The surface this nanobody covered, on an AAA family ATPase from Bacteroidales, was made mostly of beta strands, with aliphatic and aromatic side chains bordered by charged ones. All structures here were computed, and the effect of each swap was inferred from a prediction of the interface rather than measured.

Target sequence, possibly a single domain of the protein: MGFYTKVEYHTNEGRIDLVLQTDQYIYIMEFKLNGTAEEALQQIKEKHYALPFEADSRKLLRIGINFSSKTRNIEKWLAED

Starting nanobody, 121 residues: QVQLVESGGGLVQAGGSLRLSCAASGFTTSRYMLWWYRQAPGKEREWVAAILIIVGSTWYADSVKGRFTISRDNAKNTVYLQMNSLKPEDTAVYYCNVNESISSTKSVNYWGQGTQVTVSA

Computed backbone of the complex, before any changes:
Amino acid sequence: MGFYTKVEYHTNEGRIDLVLQTDQYIYIMEFKLNGTAEEALQQIKEKHYALPFEADSRKLLRIGINFSSKTRNIEKWLAED
Amino acid sequence: QVQLVESGGGLVQAGGSLRLSCAASGFTTSRYMLWWYRQAPGKEREWVAAILIIVGSTWYADSVKGRFTISRDNAKNTVYLQMNSLKPEDTAVYYCNVNESISSTKSVNYWGQGTQVTVSA
């Protein structure tokens, strides 16, 4: 297993819900409850959560996940390079 | 040609264990969420567990938390559902489903054919 965690990552713009780092990728994840996966991706962009990694040579993947409290399940997820 | 093949179903007594496998082939990336769903006779299909393959994050329905574990083989394209402490109400056809992200606004669903799990009292 080649995962470097981390879970919470603090920036000047706020707290990222989850950052995972591997040898080749940085994953920035945001979660919404009863919102949209699109809103989660938009927050990553608007809050500049990728900025701390701008000089990093690894590939970056933004992941937005929306949960539904009605079904208690993931409603939708999206990924963006 | 994406293919999902479930296996590992069968008859087991209450309190027993089974491990289901979902072999996923034909994907060119790891950008997918894999779900286990189940459907009992006369009931709506319900989700059981999920794993986001690329990062390994997992989620469970309340009815199976602490009893079921979803996992992946890091080197393979196979996902497992370990089912422990089985109850008669776990009797169902179990399906794997893959939701593959193809863009920031599009995804595609794939379904397996299912495997029967029967838990006797």

Residues are numbered sequentially along each chain, without an antibody numbering scheme. In the starting model, the binder's CDR2 lay across a hydrophobic stretch that included target Leu20, Tyr27, Ile63 and Ile65. All three CDRs met target Trp77, and the binder's framework reached target Arg72 and Asn73.

Trp59Thr, placed in CDR2 of the starting design, seemed highly unfavorable to predicted binding. The tryptophan had rested against target Ile65, Phe67 and Ile74, and with threonine the binder could not be placed reliably. A small, polar side chain probably could not cover the hydrophobic patch that the broad indole ring had spanned.

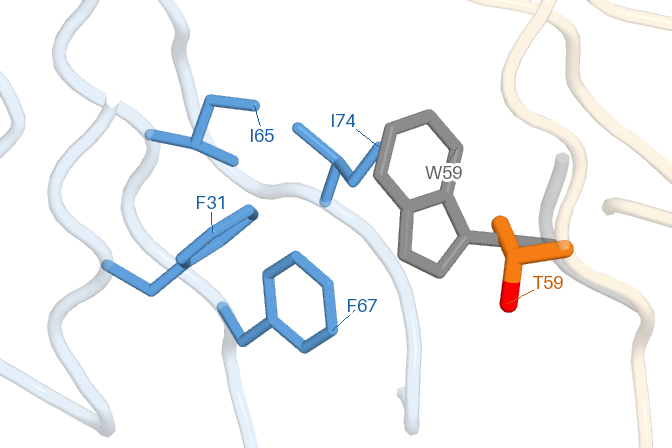
Trp59Thr is laid onto the earlier pose near target Ile65, Phe67 and Ile74, with the old side chain gray, the new one orange and target residues blue. Each close-up shows one of several predicted models, with close polar atoms joined by dashes; a bond that most other predictions lack is treated as absent in the text.

Carrying Ser104Ile in CDR3, the binder was predicted to be no different from the best design so far, still the starting sequence. Serine had sat against target Glu80, whereas isoleucine reached target Leu41 and Leu78. The binder's framework Trp47 also lost its hydrogen bond to the backbone of target Arg72. The new hydrophobic contacts apparently brought no net gain, and the swap was not kept.

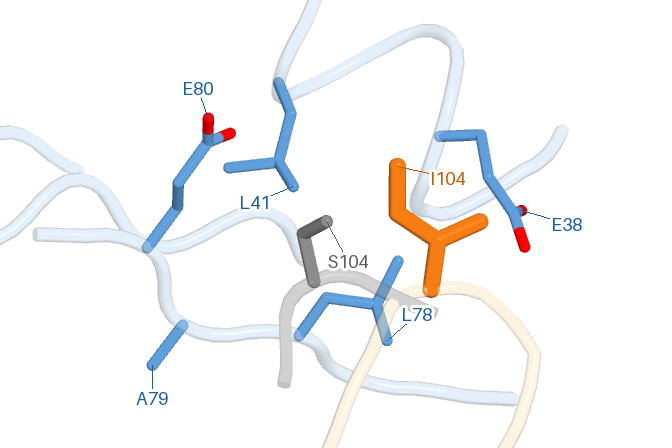
Ser104Ile is shown with target Leu41, Leu78 and Glu80.

In terms of modelled binding, Leu52Ile in CDR2 made the binder inferior to the best design so far. Leucine had nestled against target Ile63 and Trp77, and the mutant had no dependable pose. The two side chains are equal in size and similarly hydrophobic, so shape was the likely problem: isoleucine branches closer to the backbone.

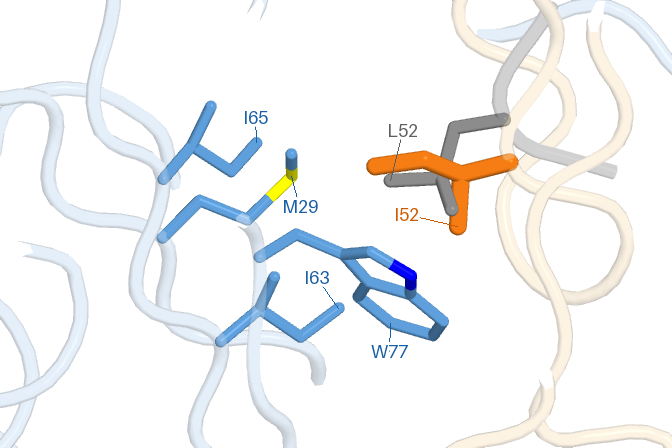
Leu52Ile is shown among target Met29, Ile63, Ile65 and Trp77.

The CDR3 swap Asn99Tyr appeared strongly unfavorable to computed binding. Asparagine had formed a hydrogen bond with target Trp77, but with tyrosine the arrangement of the complex became uncertain. A bulky ring may have found no room in a space suited to a short polar group.

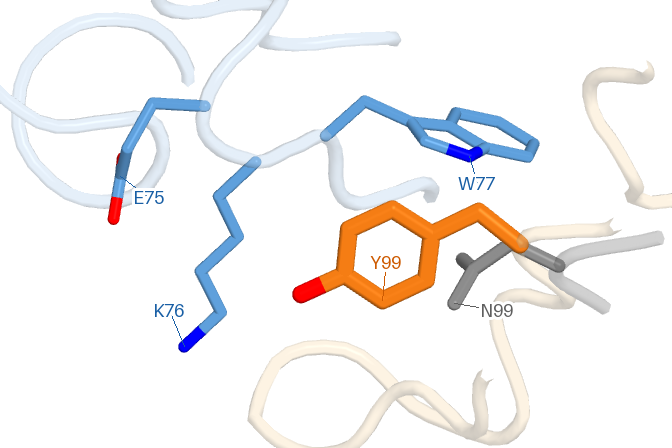
Asn99Tyr appears beside target Glu75, Lys76 and Trp77.

With Thr105Ser in CDR3, the binder was expected to bind about as well as the best design so far. Both side chains only grazed target Lys76 and Leu78, which suggested that threonine's extra methyl group contributed little. Threonine stayed.

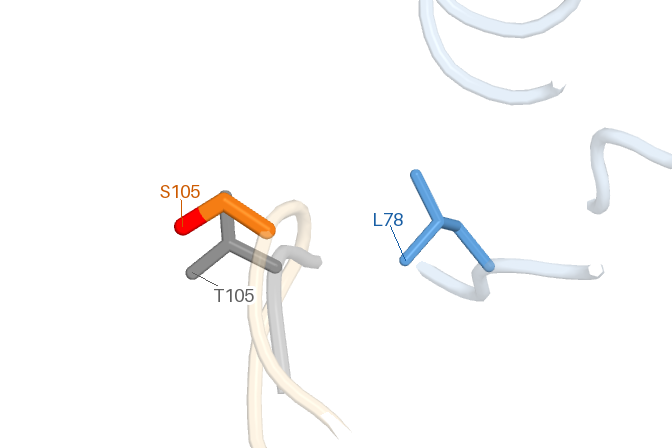
Thr105Ser is drawn next to target Leu78.

Leu52Ile+Thr105Lys, spanning CDR2 and CDR3, left the binder below the best design so far in predicted binding. The leucine had met target Ile63 and Trp77, and the threonine had skimmed target Lys76 and Leu78, while the mutant's contacts could not be trusted. Leu52Ile alone had caused a similar decline and could account for this one, leaving the effect of the lysine unknown.

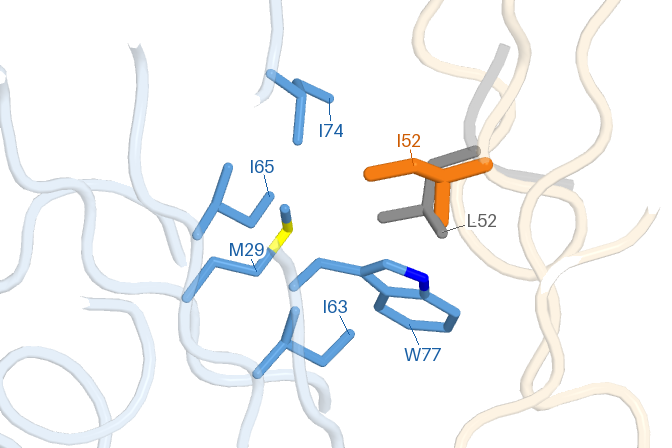
The Leu52Ile swap of this pair is shown with target Ile63, Ile65, Ile74 and Trp77.

Val55Thr in CDR2 seemed inconsequential for modelled binding. Valine had touched target Leu20, Tyr27 and Met29, and threonine kept the leucine and tyrosine contacts while losing the methionine. Threonine has nearly the shape of valine, with a hydroxyl in place of a methyl, and this site apparently tolerated the added polarity. The best design so far was unchanged.

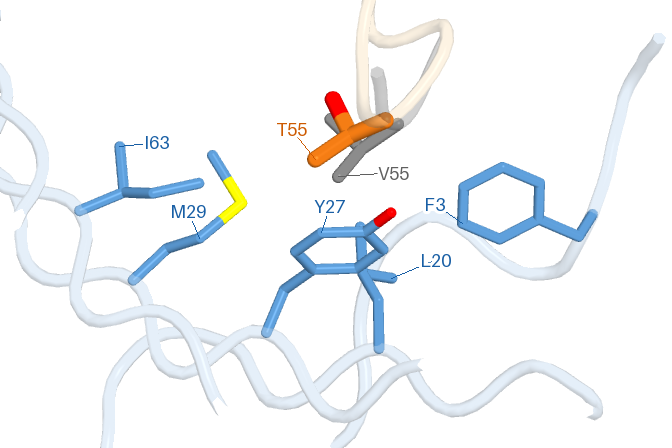
Val55Thr is shown near target Leu20, Tyr27 and Met29.

Bearing Ser101Thr in CDR3, the mutant was predicted to be a weaker binder than the best design so far. Serine had leaned on target Trp77. Threonine did too, and it also touched target Ala79 and hydrogen-bonded to its backbone. Elsewhere, however, binder Trp47 lost its packing against target Arg72, and binder Trp59 came away from target Ile65. Accommodating the beta-branched side chain may have shifted the binder enough to outweigh the local gain.

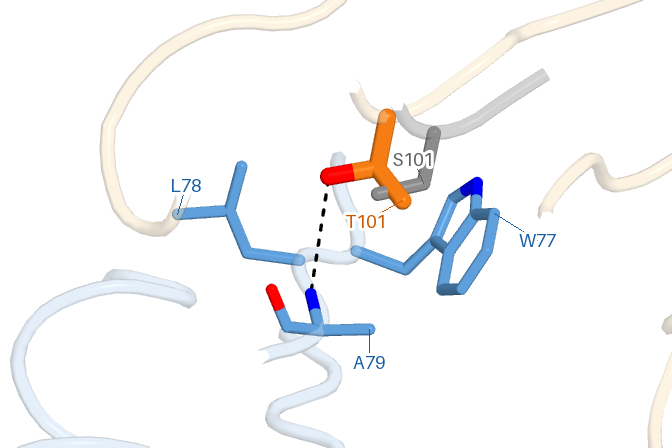
Ser101Thr appears alongside target Trp77, Leu78 and Ala79.

For computed binding, Ser101Arg+Lys106Pro in CDR3 made the binder far inferior to the best design so far. The serine had contacted target Trp77 and the lysine had just brushed target Leu78, but no reliable complex emerged for the mutant. Arginine could have brought a large charged group onto a nonpolar surface, or proline could have distorted the loop. Neither swap was tested alone.

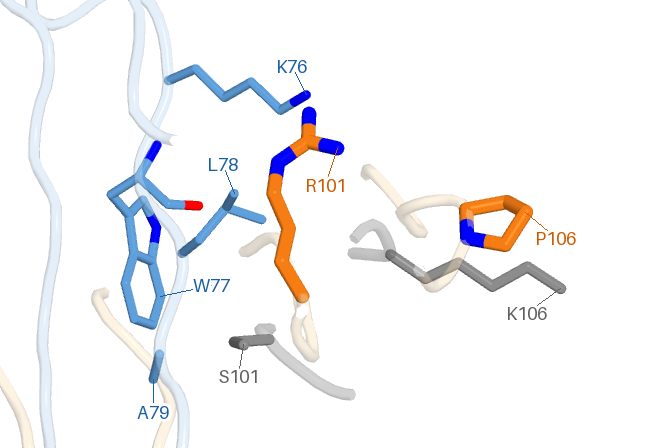
Ser101Arg+Lys106Pro is shown with target Lys76, Trp77, Leu78 and Ala79.

Arg31Tyr+Val55Thr, in CDR1 and CDR2, seemed to make little difference to predicted binding. Arginine had formed a salt bridge with target Asp81. Tyrosine hydrogen-bonded to that aspartate instead, and lay against both it and target Leu61. Threonine again kept target Leu20 and Tyr27 while losing Met29, and the backbone of binder Ile54 gained a hydrogen bond to target Tyr27. The new contacts may have roughly made up for the lost salt bridge, and the pair was not carried forward.

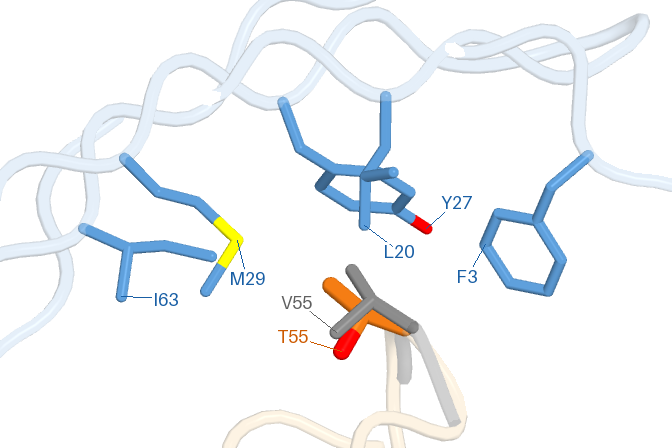
The Val55Thr swap of this pair is drawn with target Leu20, Tyr27 and Met29.

Carrying Met33Arg in CDR1, the binder was expected to be much weaker than the best design so far. Methionine had lain against target Ile74 and Trp77, and the arginine mutant found no convincing position on the target. Both side chains are long and flexible, so the likely cost was burying a charge between those nonpolar neighbors.

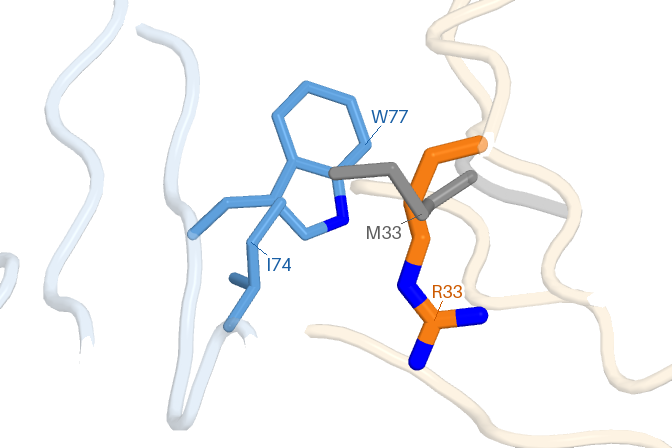
Met33Arg is shown beside target Ile74 and Trp77.

In modelled binding, Ile54Trp+Thr105Ile, in CDR2 and CDR3, put the binder far behind the best design so far. Binder Ile54 had rested on target Tyr27, and binder Thr105 had made only glancing contact with target Lys76 and Leu78. The mutant's placement was too uncertain to interpret. Crowding by the much larger tryptophan was a plausible cause, though the two swaps could not be separated.

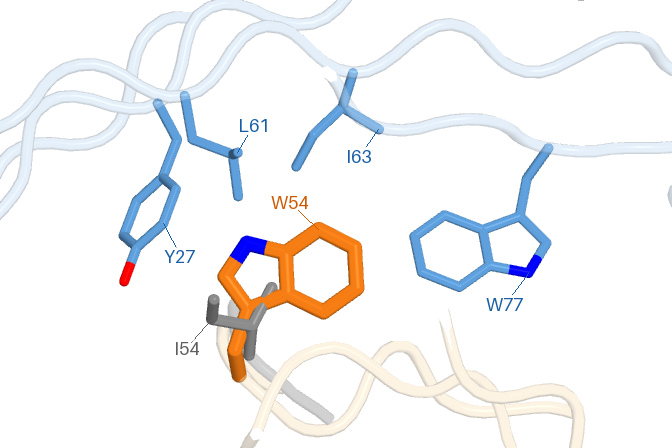
The Ile54Trp swap of this pair is laid onto the earlier pose among target Tyr27, Leu61, Ile63 and Trp77.

Asn99Asp in CDR3 appeared neutral for computed binding and was not kept. Like asparagine, aspartate hydrogen-bonded to target Trp77, though through its own backbone, while binder Trp47 lost its hydrogen bond to the backbone of target Arg72. Set beside the tyrosine mutant, this suggested that compact size mattered more at position 99 than the absence of charge.

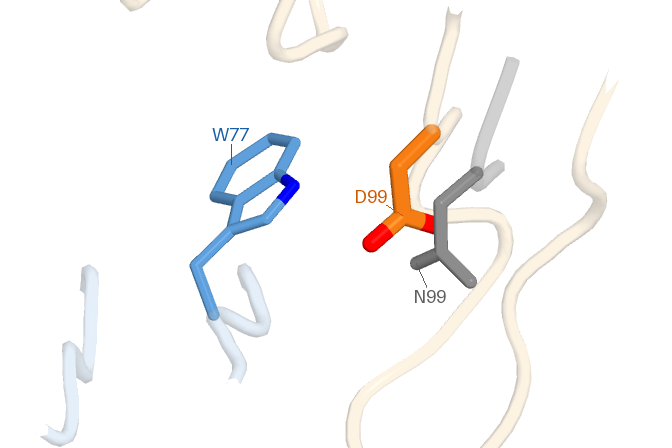
Asn99Asp is drawn next to target Trp77.

With Ser57Arg in CDR2, the mutant was predicted to bind much like the best design so far. Serine had scarcely reached target Met29, whereas the longer arginine lay against target Phe31. The hydrogen bond from binder Trp47 to the backbone of target Arg72 again disappeared. Position 57 was probably exposed enough to leave a charge in contact with water, but the new packing brought no evident benefit, and serine stayed.

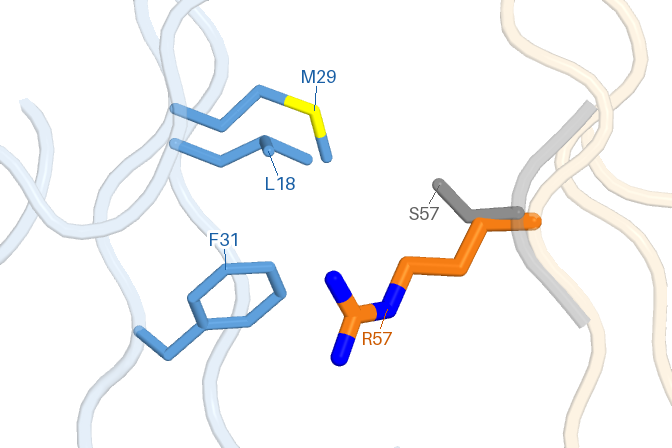
Ser57Arg appears with target Leu18, Met29 and Phe31.

In terms of predicted binding, Ser107Thr in CDR3 made the binder superior to the best design so far. Serine had made no consistent contact with the target, and threonine lightly touched target Trp77 and Leu78. Binder Trp47 lost its hydrogen bond to the backbone of target Arg72 here too, so that bond seemed dispensable. Such faint new contacts did not explain the gain, although a beta-branched residue may have steadied the loop. This mutant became the best design so far.

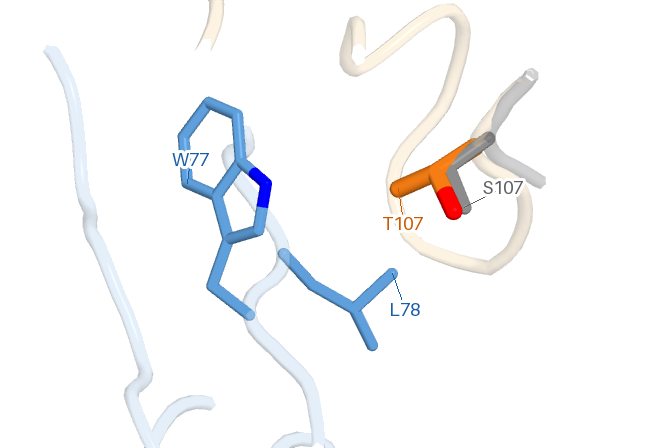
Ser107Thr is shown near target Trp77 and Leu78.

Ile54Lys+Val55Thr, placed in CDR2 of the design carrying Ser107Thr, seemed very unfavorable to modelled binding. In that design, the isoleucine had met target Tyr27 and Ile63, and the valine had met target Leu20, Tyr27 and Met29. The mutant settled into no trustworthy arrangement. Because Val55Thr alone had been tolerated earlier, the likelier cause was the lysine, which would have put a charge against hydrophobic side chains. The pair was discarded.

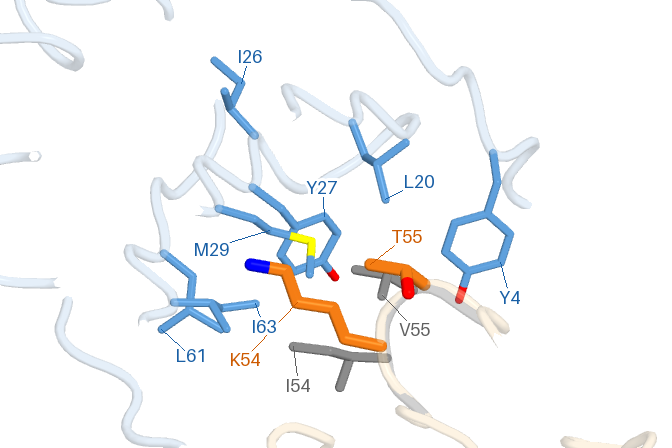
Ile54Lys+Val55Thr is laid onto the earlier pose near target Leu20, Tyr27, Met29 and Ile63.

Carrying Val55Thr+Ser101Leu, in CDR2 and CDR3, the mutant was predicted to be a stronger binder than the best design so far, and both swaps were kept. Where serine had touched only target Trp77, leucine spread across target Trp77, Leu78 and Ala79. Threonine held on to target Leu20 and Tyr27 but gave up Met29, and the backbone of binder Ile54 gained a hydrogen bond to target Tyr27. The earlier neutrality of Val55Thr pointed toward the leucine, but Ser101Leu was never tested alone, so the gain belonged to the pair. Being uncharged and branched farther from the backbone, leucine may have covered this surface in a way that arginine and threonine at position 101 could not.

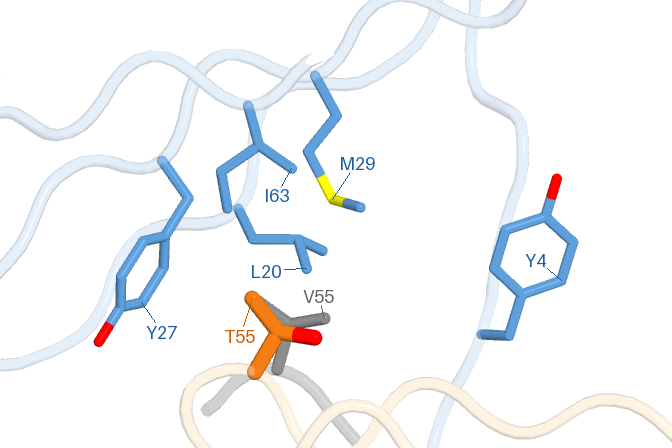
The Val55Thr swap of this pair is shown with target Leu20, Tyr27, Met29 and Ile63.

The best design overall carried Val55Thr+Ser101Leu+Ser107Thr. It was predicted to bind far better than the starting nanobody, although confidence in its modelled interface was only moderate.

Final nanobody: QVQLVESGGGLVQAGGSLRLSCAASGFTTSRYMLWWYRQAPGKEREWVAAILIITGSTWYADSVKGRFTISRDNAKNTVYLQMNSLKPEDTAVYYCNVNELISSTKTVNYWGQGTQVTVSA

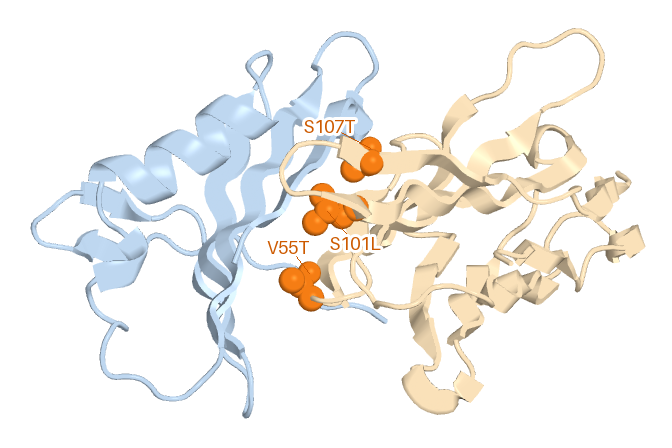
The whole final complex is shown with the target pale blue, the binder pale orange and the side chains of Val55Thr+Ser101Leu+Ser107Thr as orange spheres.

Taken together, the predictions favored a binder that covered the target's hydrophobic strands with closely fitting nonpolar side chains. The interface appeared to rest on a flexible hydrophobic residue at binder position 33 against target Ile74 and Trp77, leucine at 52 against target Ile63 and Trp77, and a broad aromatic ring at 59 over target Ile65 and Ile74. Binder position 99 suited a short polar residue, asparagine or aspartate, next to target Trp77, and position 54 seemed to suit a medium aliphatic one on target Tyr27. Binder Trp35 and Trp47, and the salt bridge from binder Asp62 to target Arg72, remained in the final interface but were never varied.

The predicted gains came with threonine at binder position 107 and with leucine at 101 paired with threonine at 55, while positions 31, 57 and 104 accepted quite different side chains without clear benefit. The predictions argued against shrinking binder position 59, putting a bulky ring at 99, placing a charge at 33, or introducing beta branching at 52 or 101. Positive charges at 54 and 101, tryptophan at 54 and proline at 106 also looked risky, though each was seen only alongside another swap.